# Tuning a minibinder against a strand edge on an archaeal oxidoreductase

An exposed β-strand offers backbone hydrogen bonds to almost any strand that lies beside it. The chemical problem is to make that pairing specific, with side chains suited to the surrounding surface. Here the target was a pyruvate/ketoisovalerate oxidoreductase catalytic domain-containing protein from a Candidatus Bathyarchaeota archaeon, and the binder had 72 residues. All structures and binding outcomes were computational predictions, and none was measured.

Target sequence: MSSGTRVEIRVAGFGGQGVITAGYVLANAAAIYGGLHGLMTQSYGPEARGGACKADIIVSGDPIDYPKASCVDFLVALSLDAYTTFRASVRPGGAVIYEESLVDIPDREKTPGIRYYPVPALGAAQELGNPLAANMVMLGAVQALTGAVSPEALKGAVSDRFPKFKDLNLRAVDKGVELARRFL

Starting binder: EVLLRISGNVDAKEFPDAKIIIEVIPWTEKERKAAPQPGLFYRVRIVERDGNRYIFIFFTLQDLLNFLRSLQ

Co-folded model of the target and the binder:
Amino acid sequence: MSSGTRVEIRVAGFGGQGVITAGYVLANAAAIYGGLHGLMTQSYGPEARGGACKADIIVSGDPIDYPKASCVDFLVALSLDAYTTFRASVRPGGAVIYEESLVDIPDREKTPGIRYYPVPALGAAQELGNPLAANMVMLGAVQALTGAVSPEALKGAVSDRFPKFKDLNLRAVDKGVELARRFL
Amino acid sequence: EVLLRISGNVDAKEFPDAKIIIEVIPWTEKERKAAPQPGLFYRVRIVERDGNRYIFIFFTLQDLLNFLRSLQ
């Protein structure tokens, strides 16, 4: 029986919300810093312009033999359009992690058997002094809620990727982990 | 930068009638120091005939080869 569970995570939002960067950092954390198998996929289509963009991340203790994800364990929705576009891709028993200030999901619209985690990442990034760190706040929450990588592996990848703004982005990750604790 | 680039076509169940480009890229110096072995990562670009495009980033040769085998 496989003990190295495969976790499929989709990060989606508008261009400029750091979707591709967040996906890369997470996959890099798994593969380089975590000793796991990690892969990032980004996709574009004729409809991607002006709409949601996405990055898919697969993390596994075993070699990855199928890199295309049509359904996911976790959807990280940074915008309402991203949630609306990709909500159907969440597997039964999966979860939606979402930017609380930009995505409103009334309880009556929630799918039974899916977990919903509102995270106020943009507001937290603003309080840290730079709203552009919201994707790193969200990644901290994603680490805590998914367990896909260790917090140490995530911080290593963040430090490597952002040497100039390392301290801000590491604080953003820590804040995201803190914000997720209310759900754990 | 890119150490090797291979271009071709693939006609597989998951990617019918598509173009494929595989690039081999060395890890940065910081990534090499973080990992026990220096390595390469692999960027695969696939363009389907309907205009959808994919970029896959693999961090081991084994994962790339597993993907390529899956394209049969």
């Amino acid at each position: 029986m496989s003990s190295g569970t495969r976790v499929e995570i989709r990060v989606a939002g508008f261009g400029g919300q750091g979707v591709i960067t967040a996906g890369y950092v997470l996959a890099n954390a798994a593969a380089i810093y975590g000793g796991l198998h990690g892969l990032m996929t980004q996709s574009y289509g004729p409809e991607a312009r002006g709409g949601a963009c996405k990055a898919d991340i697969i993390v596994s203790g075993d070699p990855i033999d199928y890199p295309k994800a049509s359904c996911v364990d976790f959807l990280v929705a940074l915008s309402l359009d991203a949630y609306t576009t990709f909500r159907a891709s969440v597997r039964p028993g999966g979860a939606v992690i979402y930017e609380e200030s930009l995505v409103d999901i009334p309880d009556r619209e929630k799918t039974p058997g899916i977990r919903y985690y509102p995270v106020p990442a943009l507001g937290a990034a603003q309080e840290l002094g730079n709203p552009l760190a919201a994707n790193m706040v969200m990644l901290g929450a994603v680490q805590a809620l998914t367990g896909a990588v260790s917090p140490e592996a995530l911080k290593g990848a963040v430090s490597d990727r952002f040497p100039k703004f390392k301290d801000l982005n590491l604080r953003a990750v820590d804040k995201g982990v803190e914000l997720a604790r209310r759900f754990l | 930068e890119v150490l090797l680039r291979i271009s071709g076509n693939v006609d597989a169940k998951e990617f019918p009638d598509a173009k494929i480009i595989i690039e081999v890229i060395p890890w940065t110096e910081k990534e090499r120091k973080a990992a026990p072995q220096p390595g390469l990562f692999y960027r695969v670009r696939i363009v389907e005939r309907d205009g959808n495009r994919y970029i896959f980033i693999f961090f081991t040769l084994q994962d790339l080869l597993n993907f390529l085998r899956s394209l049969q």

The binder's fourth strand paired with target residues M40 to Y44. Its first helix lay near target N28 and I32, and its second helix met the target loop from P63 to K68. Below, residues belong to the binder unless marked as the target's, and "the reference" is the best design at that point, beginning with the starting binder.

## N52->R and R53->K

With N52->R and R53->K, the binder was predicted to grip about as tightly as the reference. N52 had only grazed the target, while R53 paired with target Y44 through its backbone, which lysine could also do. The variant had no reliable pose to check that against.

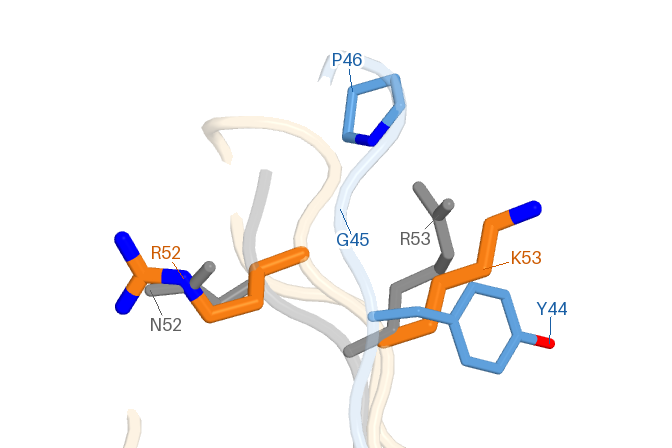
R53->K and N52->R near target Y44, G45 and P46, with old side chains gray, new ones orange and target residues blue. In every panel, a dashed line is a polar contact in that particular model; a bond that most other predictions lack is treated as absent in the text.

## F59->V, Q62->K and F67->L

For F59->V, Q62->K and F67->L, the computed call was worse. F59 had covered target A27, N28, A31 and I32, Q62 had touched target P63, and F67 had rested on target P67. Shrinking both rings plausibly cost nonpolar packing, but the new pose was too uncertain to tell.

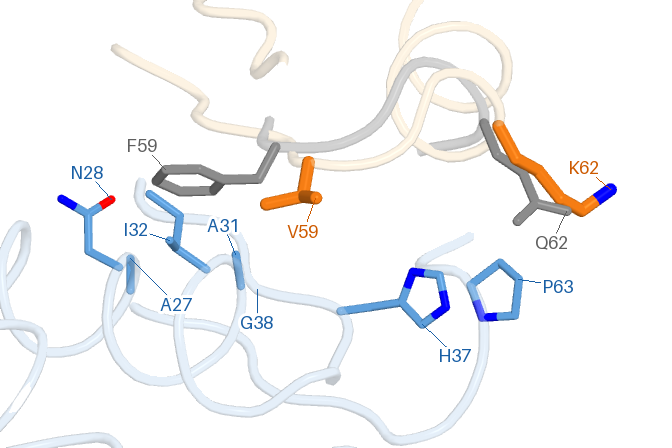
F59->V and Q62->K with target A27, N28, A31, I32 and P63.

## F58->T and D63->E

The predicted affinity of the F58->T, D63->E variant came out behind. F58 had packed against target L39 and P67, and D63 had hydrogen-bonded to target H37 and the backbone of target I64. No trustworthy pose emerged. Threonine offers less nonpolar surface and glutamate may overreach, so either could have been responsible.

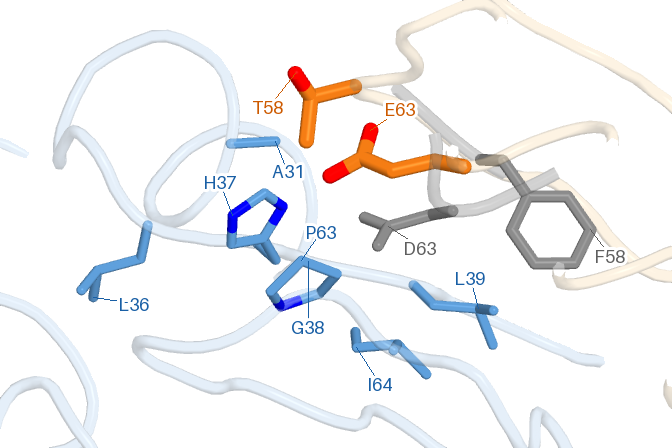
D63->E and F58->T among target H37, L39, P63 and I64.

## F15->Q and D63->N

Introducing F15->Q and D63->N weakened modelled binding and left the placement uncertain. F15 had leaned on target K68. Asparagine keeps aspartate's size but loses its charge and turns an acceptor into a donor, which may have suited target H37 and I64 poorly.

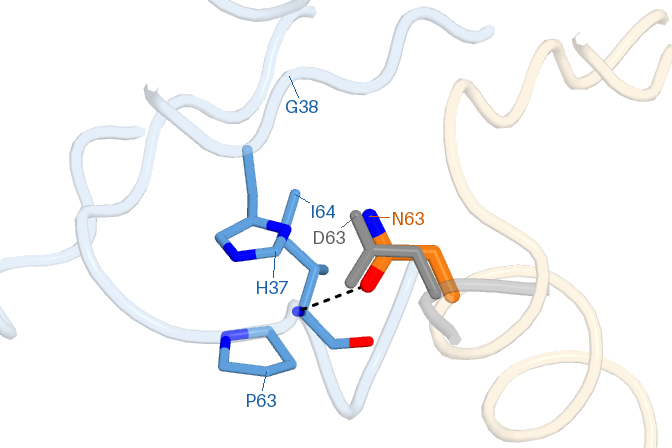
D63->N beside target H37, P63 and I64.

## F59->S and F67->I

F59->S with F67->I was predicted to leave the binder less able to bind. Again the rings facing the target helix and target P67 went together, and again no dependable pose resulted. I inferred that at least one mattered.

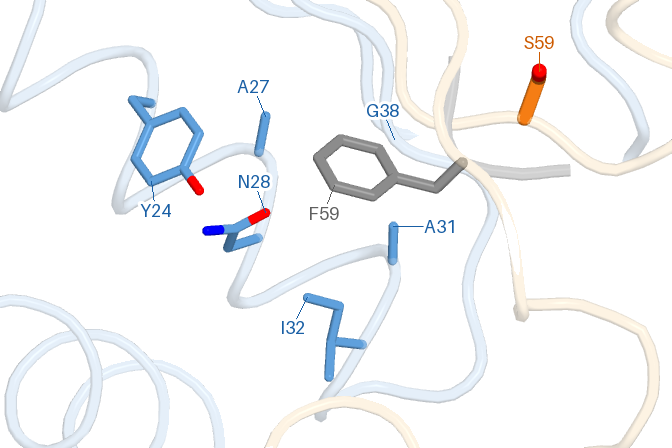
F59->S facing target Y24, A27, N28, A31 and I32.

## Y54->D and F56->L

With Y54->D and F56->L, binding held steady, per the model. Y54 had packed on target S43 and K68, whereas aspartate hydrogen-bonded to that serine. L56 kept phenylalanine's contacts with target T41 and P67, so neither ring seemed essential.

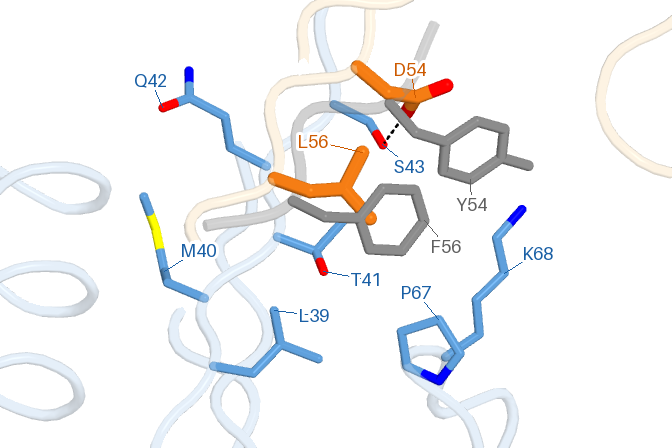
F56->L and Y54->D over target T41, S43, P67 and K68.

## R53->N and F56->A

Once R53->N and F56->A were made, the expected grip was about the same. N53 kept both backbone pairing and packing with target Y44. A56 merely brushed target M40 and T41, but Y54 traded target S43 for T41, perhaps compensating.

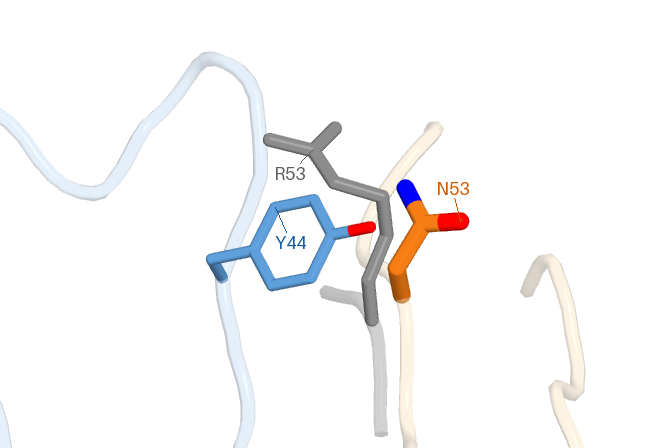
R53->N alongside target Y44.

## A35->S and T60->R

A35->S with T60->R drew a computed call of far better, and became the reference. Both original residues had scarcely reached the target. S35 now packed on target I32, while R60 lay against target A31 and H37 and hydrogen-bonded to the backbone of target A31 and L36.

Arginine is long and rich in donors, a good match for carbonyls exposed where a helix ends. That looked like the main gain, although the swaps were never separated.

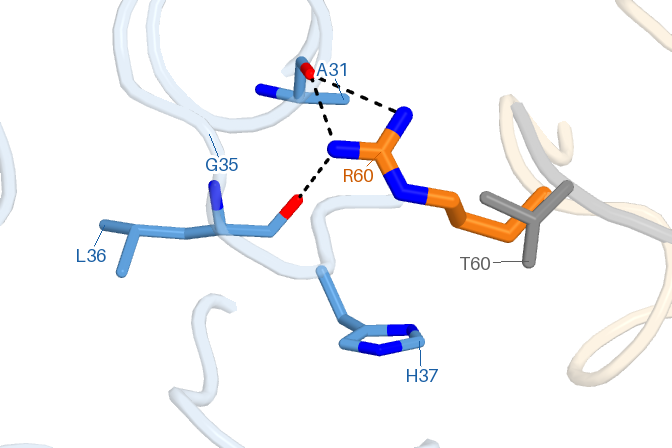
T60->R by target A31, G35, L36 and H37.

## W27->V and F67->Y

The W27->V, F67->Y variant fell behind in predicted affinity. Valine hardly reached target I32, where tryptophan had packed, while Y67 stayed on target P67. E14 lost its hydrogen bond to target Y66 and its salt bridge to target K68, and R60 stopped packing on target A31. New contacts, including a salt bridge from E48 to target K68, apparently did not make up the difference.

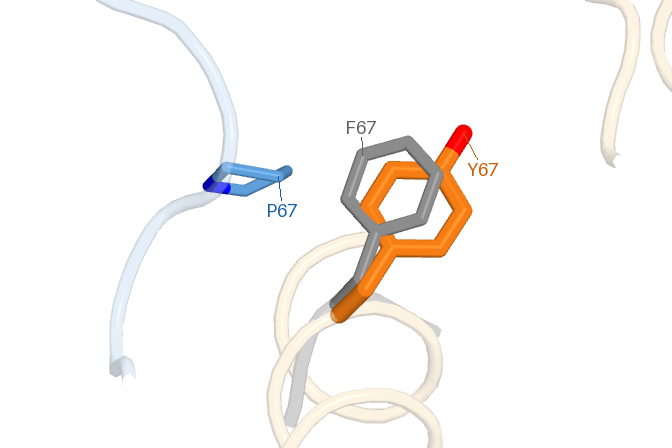
F67->Y against target P67.

## K30->F and E31->K

Introducing K30->F and E31->K greatly weakened modelled binding. F30 still touched target D160, but without lysine's complementary charge. E31 had hydrogen-bonded to target N28 and packed on target I32, whereas K31 found no stable partner. Nearby, A34 left target Y33. The first helix seemed to depend on its particular polar pairings.

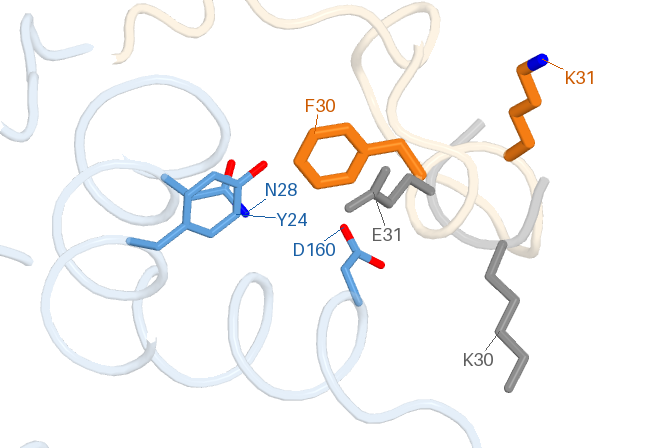
E31->K and K30->F near target Y24, N28 and D160, with the old binder laid onto the new pose.

## K30->E and F58->A

K30->E with F58->A was predicted to leave the binder much less able to bind. E30 lost contact with target D160, as like charges might. A58 gave up target P67 and only skimmed target L39. The pose shifted, breaking the polar contacts of E14 and E31. Charge repulsion, lost packing or both could explain it.

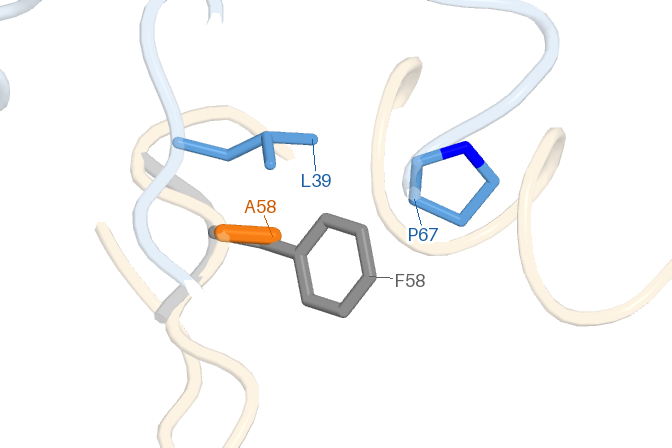
F58->A next to target L39 and P67.

## N52->S and Y54->W

With N52->S and Y54->W, binding rose, per the model, and this became the reference. S52 gave up the hydrogen bond that N52 had made to target E47 in the outgoing reference. Where Y54 had packed only on target S43, the broader indole spanned target T41, S43 and K68. That coverage may have helped, though the serine's share was unknown.

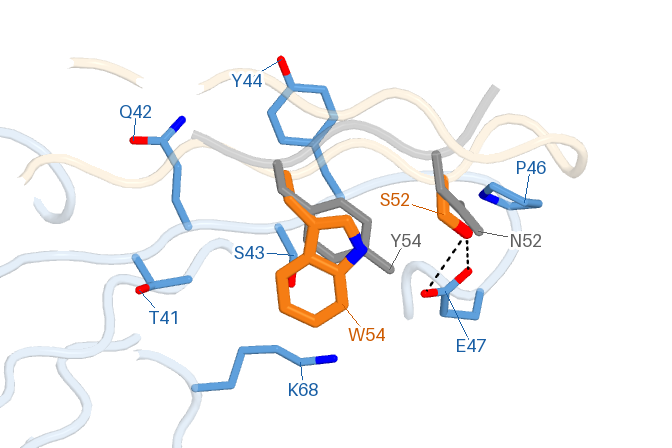
Y54->W and N52->S with target T41, S43, E47 and K68.

## F41->Y and I55->L

After F41->Y and I55->L, the predicted grip was about as tight as before. Either ring at 41 stayed at the fringe of target Y24. L55 lost isoleucine's packing on target Q42 but kept the backbone hydrogen bond, probably the more important part. The reference stood.

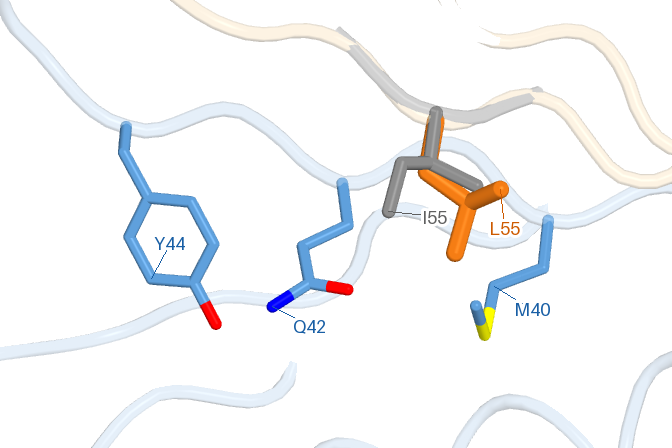
I55->L beside target M40, Q42 and Y44.

## E14->P, S52->G and N66->H

For E14->P, S52->G and N66->H, the computed call was far worse. Proline still touched target Y66 and K68 but could make neither glutamate's hydrogen bond nor its salt bridge. H66 packed on target P63 and D65 without asparagine's bond to the target I64 backbone. G52 remained peripheral, though it may have loosened the strand. Packing seemed a poor substitute for polar contacts here.

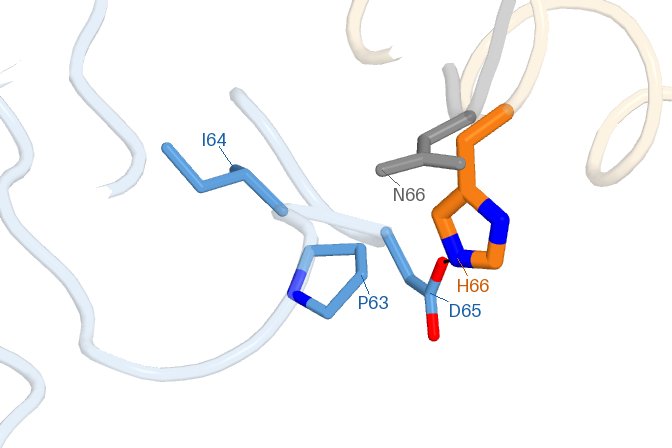
N66->H near target P63, I64 and D65, with the old binder laid onto the new pose.

## R53->F, W54->N and D63->Y

The predicted affinity of the R53->F, W54->N, D63->Y variant came out far behind, with no credible pose. Positions 53 and 54 had tolerated other swaps, so I suspected D63 most: a bulky phenol is unlikely to reproduce a short carboxylate's bonds to target H37 and I64.

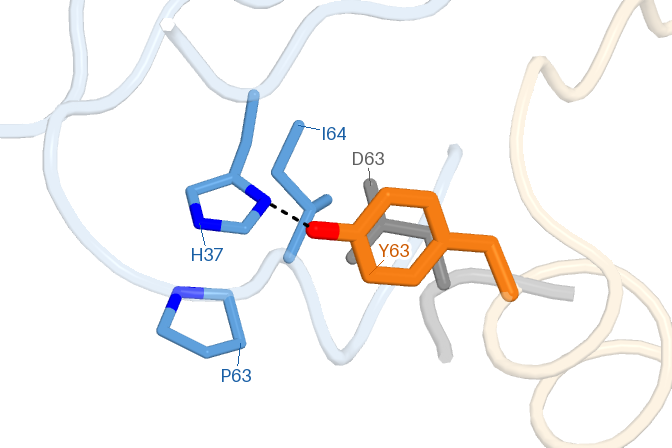
D63->Y with target H37, P63 and I64.

## E1->G, W27->L and I57->T

Introducing E1->G, W27->L and I57->T improved modelled binding, and all were carried forward. Position 1 had no lasting contact either way. Leucine, longer than the earlier valine, stayed packed on target I32. T57, β-branched like isoleucine, kept its contact with target Y24 and backbone bond to target M40, but lost packing on that methionine. These contacts did not explain the gain.

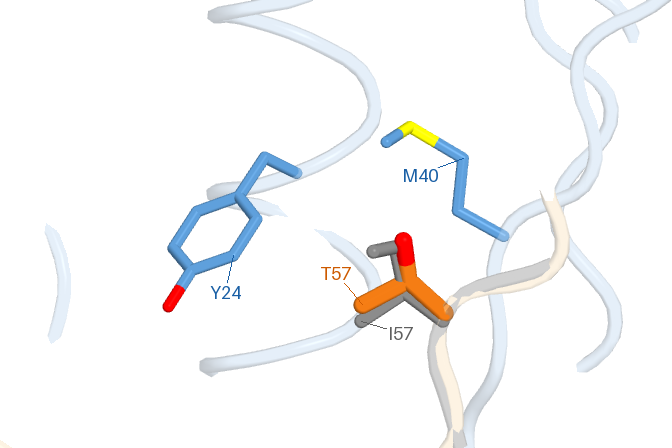
I57->T beside target Y24 and M40.

## R53->Y and S70->T

R53->Y with S70->T was predicted to leave the binder just as able to bind. Y53 paired and packed with target Y44 as arginine had. T70 rested on target Y66, which serine had barely reached, without evident benefit. Neither swap was kept.

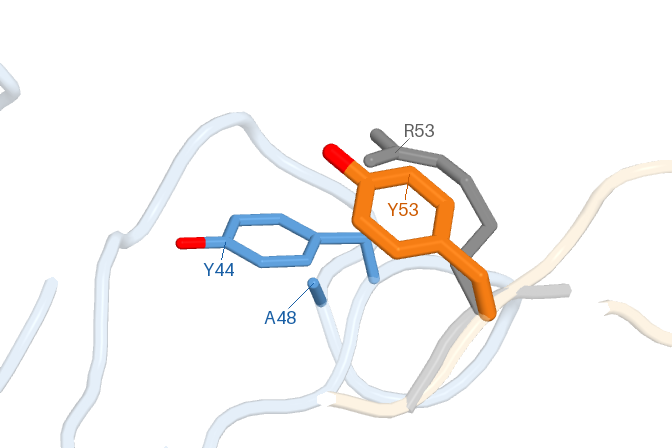
R53->Y near target Y44 and A48.

## P36->K and W54->D

With P36->K and W54->D, binding held steady, per the model, so the reference stayed. K36 lost proline's faint contact with target A31 and I32. D54 exchanged the indole's packing for a hydrogen bond to target S43 and a salt bridge to target K68, suggesting that this spot accepted either chemistry.

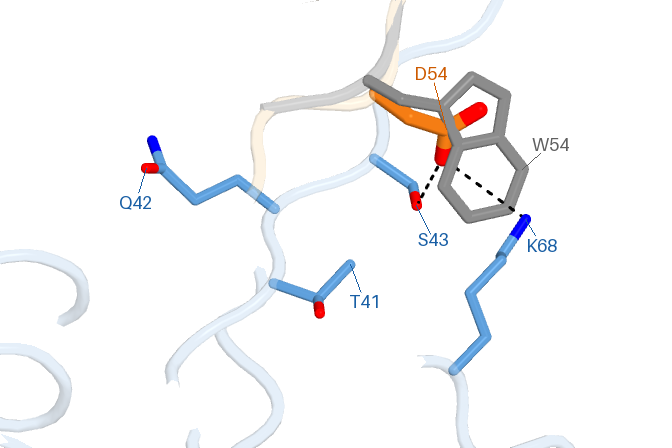
W54->D over target T41, S43 and K68.

## The final design

The best design carried E1->G, W27->L, A35->S, N52->S, Y54->W, I57->T and T60->R. It was predicted to bind far better than the start, with a confidently modelled interface.

Final binder: GVLLRISGNVDAKEFPDAKIIIEVIPLTEKERKASPQPGLFYRVRIVERDGSRWIFTFFRLQDLLNFLRSLQ

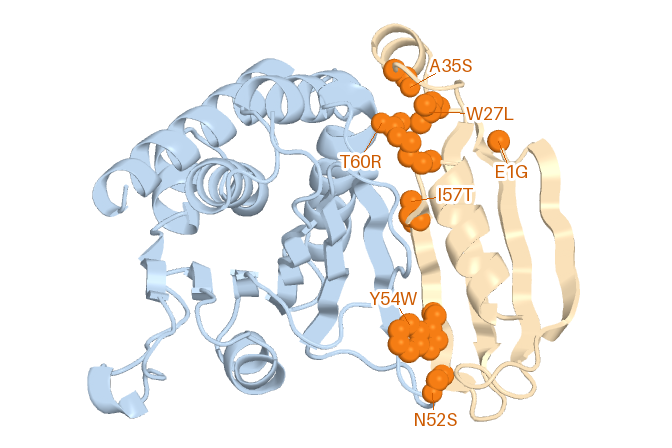
The final complex, with the target pale blue, the binder pale orange and side chains that differ from the start as orange spheres.

## What the predictions favored

The swaps came in groups, so these preferences are inferences. The predictions favored a strand whose positions 53, 55 and 57 paired with target Y44, Q42 and M40, with some freedom in their side chains. Position 54 accepted a broad ring or an aspartate, and 56 tolerated smaller nonpolar residues.

The flanks were more demanding. The favored designs kept phenylalanine at 58, 59 and 67, against target L39, P67 and the helix around target A31, and had leucine at 27 on target I32. Arginine at 60, bonding to the target backbone, accompanied serine at 35 in the largest predicted gain. The polar contacts to preserve were D63 with target H37 and I64, N66 with target I64, E14 with target Y66 and K68, E31 with target N28, and K30 beside target D160.

The predictions argued against shrinking those phenylalanines, reversing the first helix's charges, trading the hydrogen bonds of E14 and N66 for packing, or replacing D63, even with a close relative.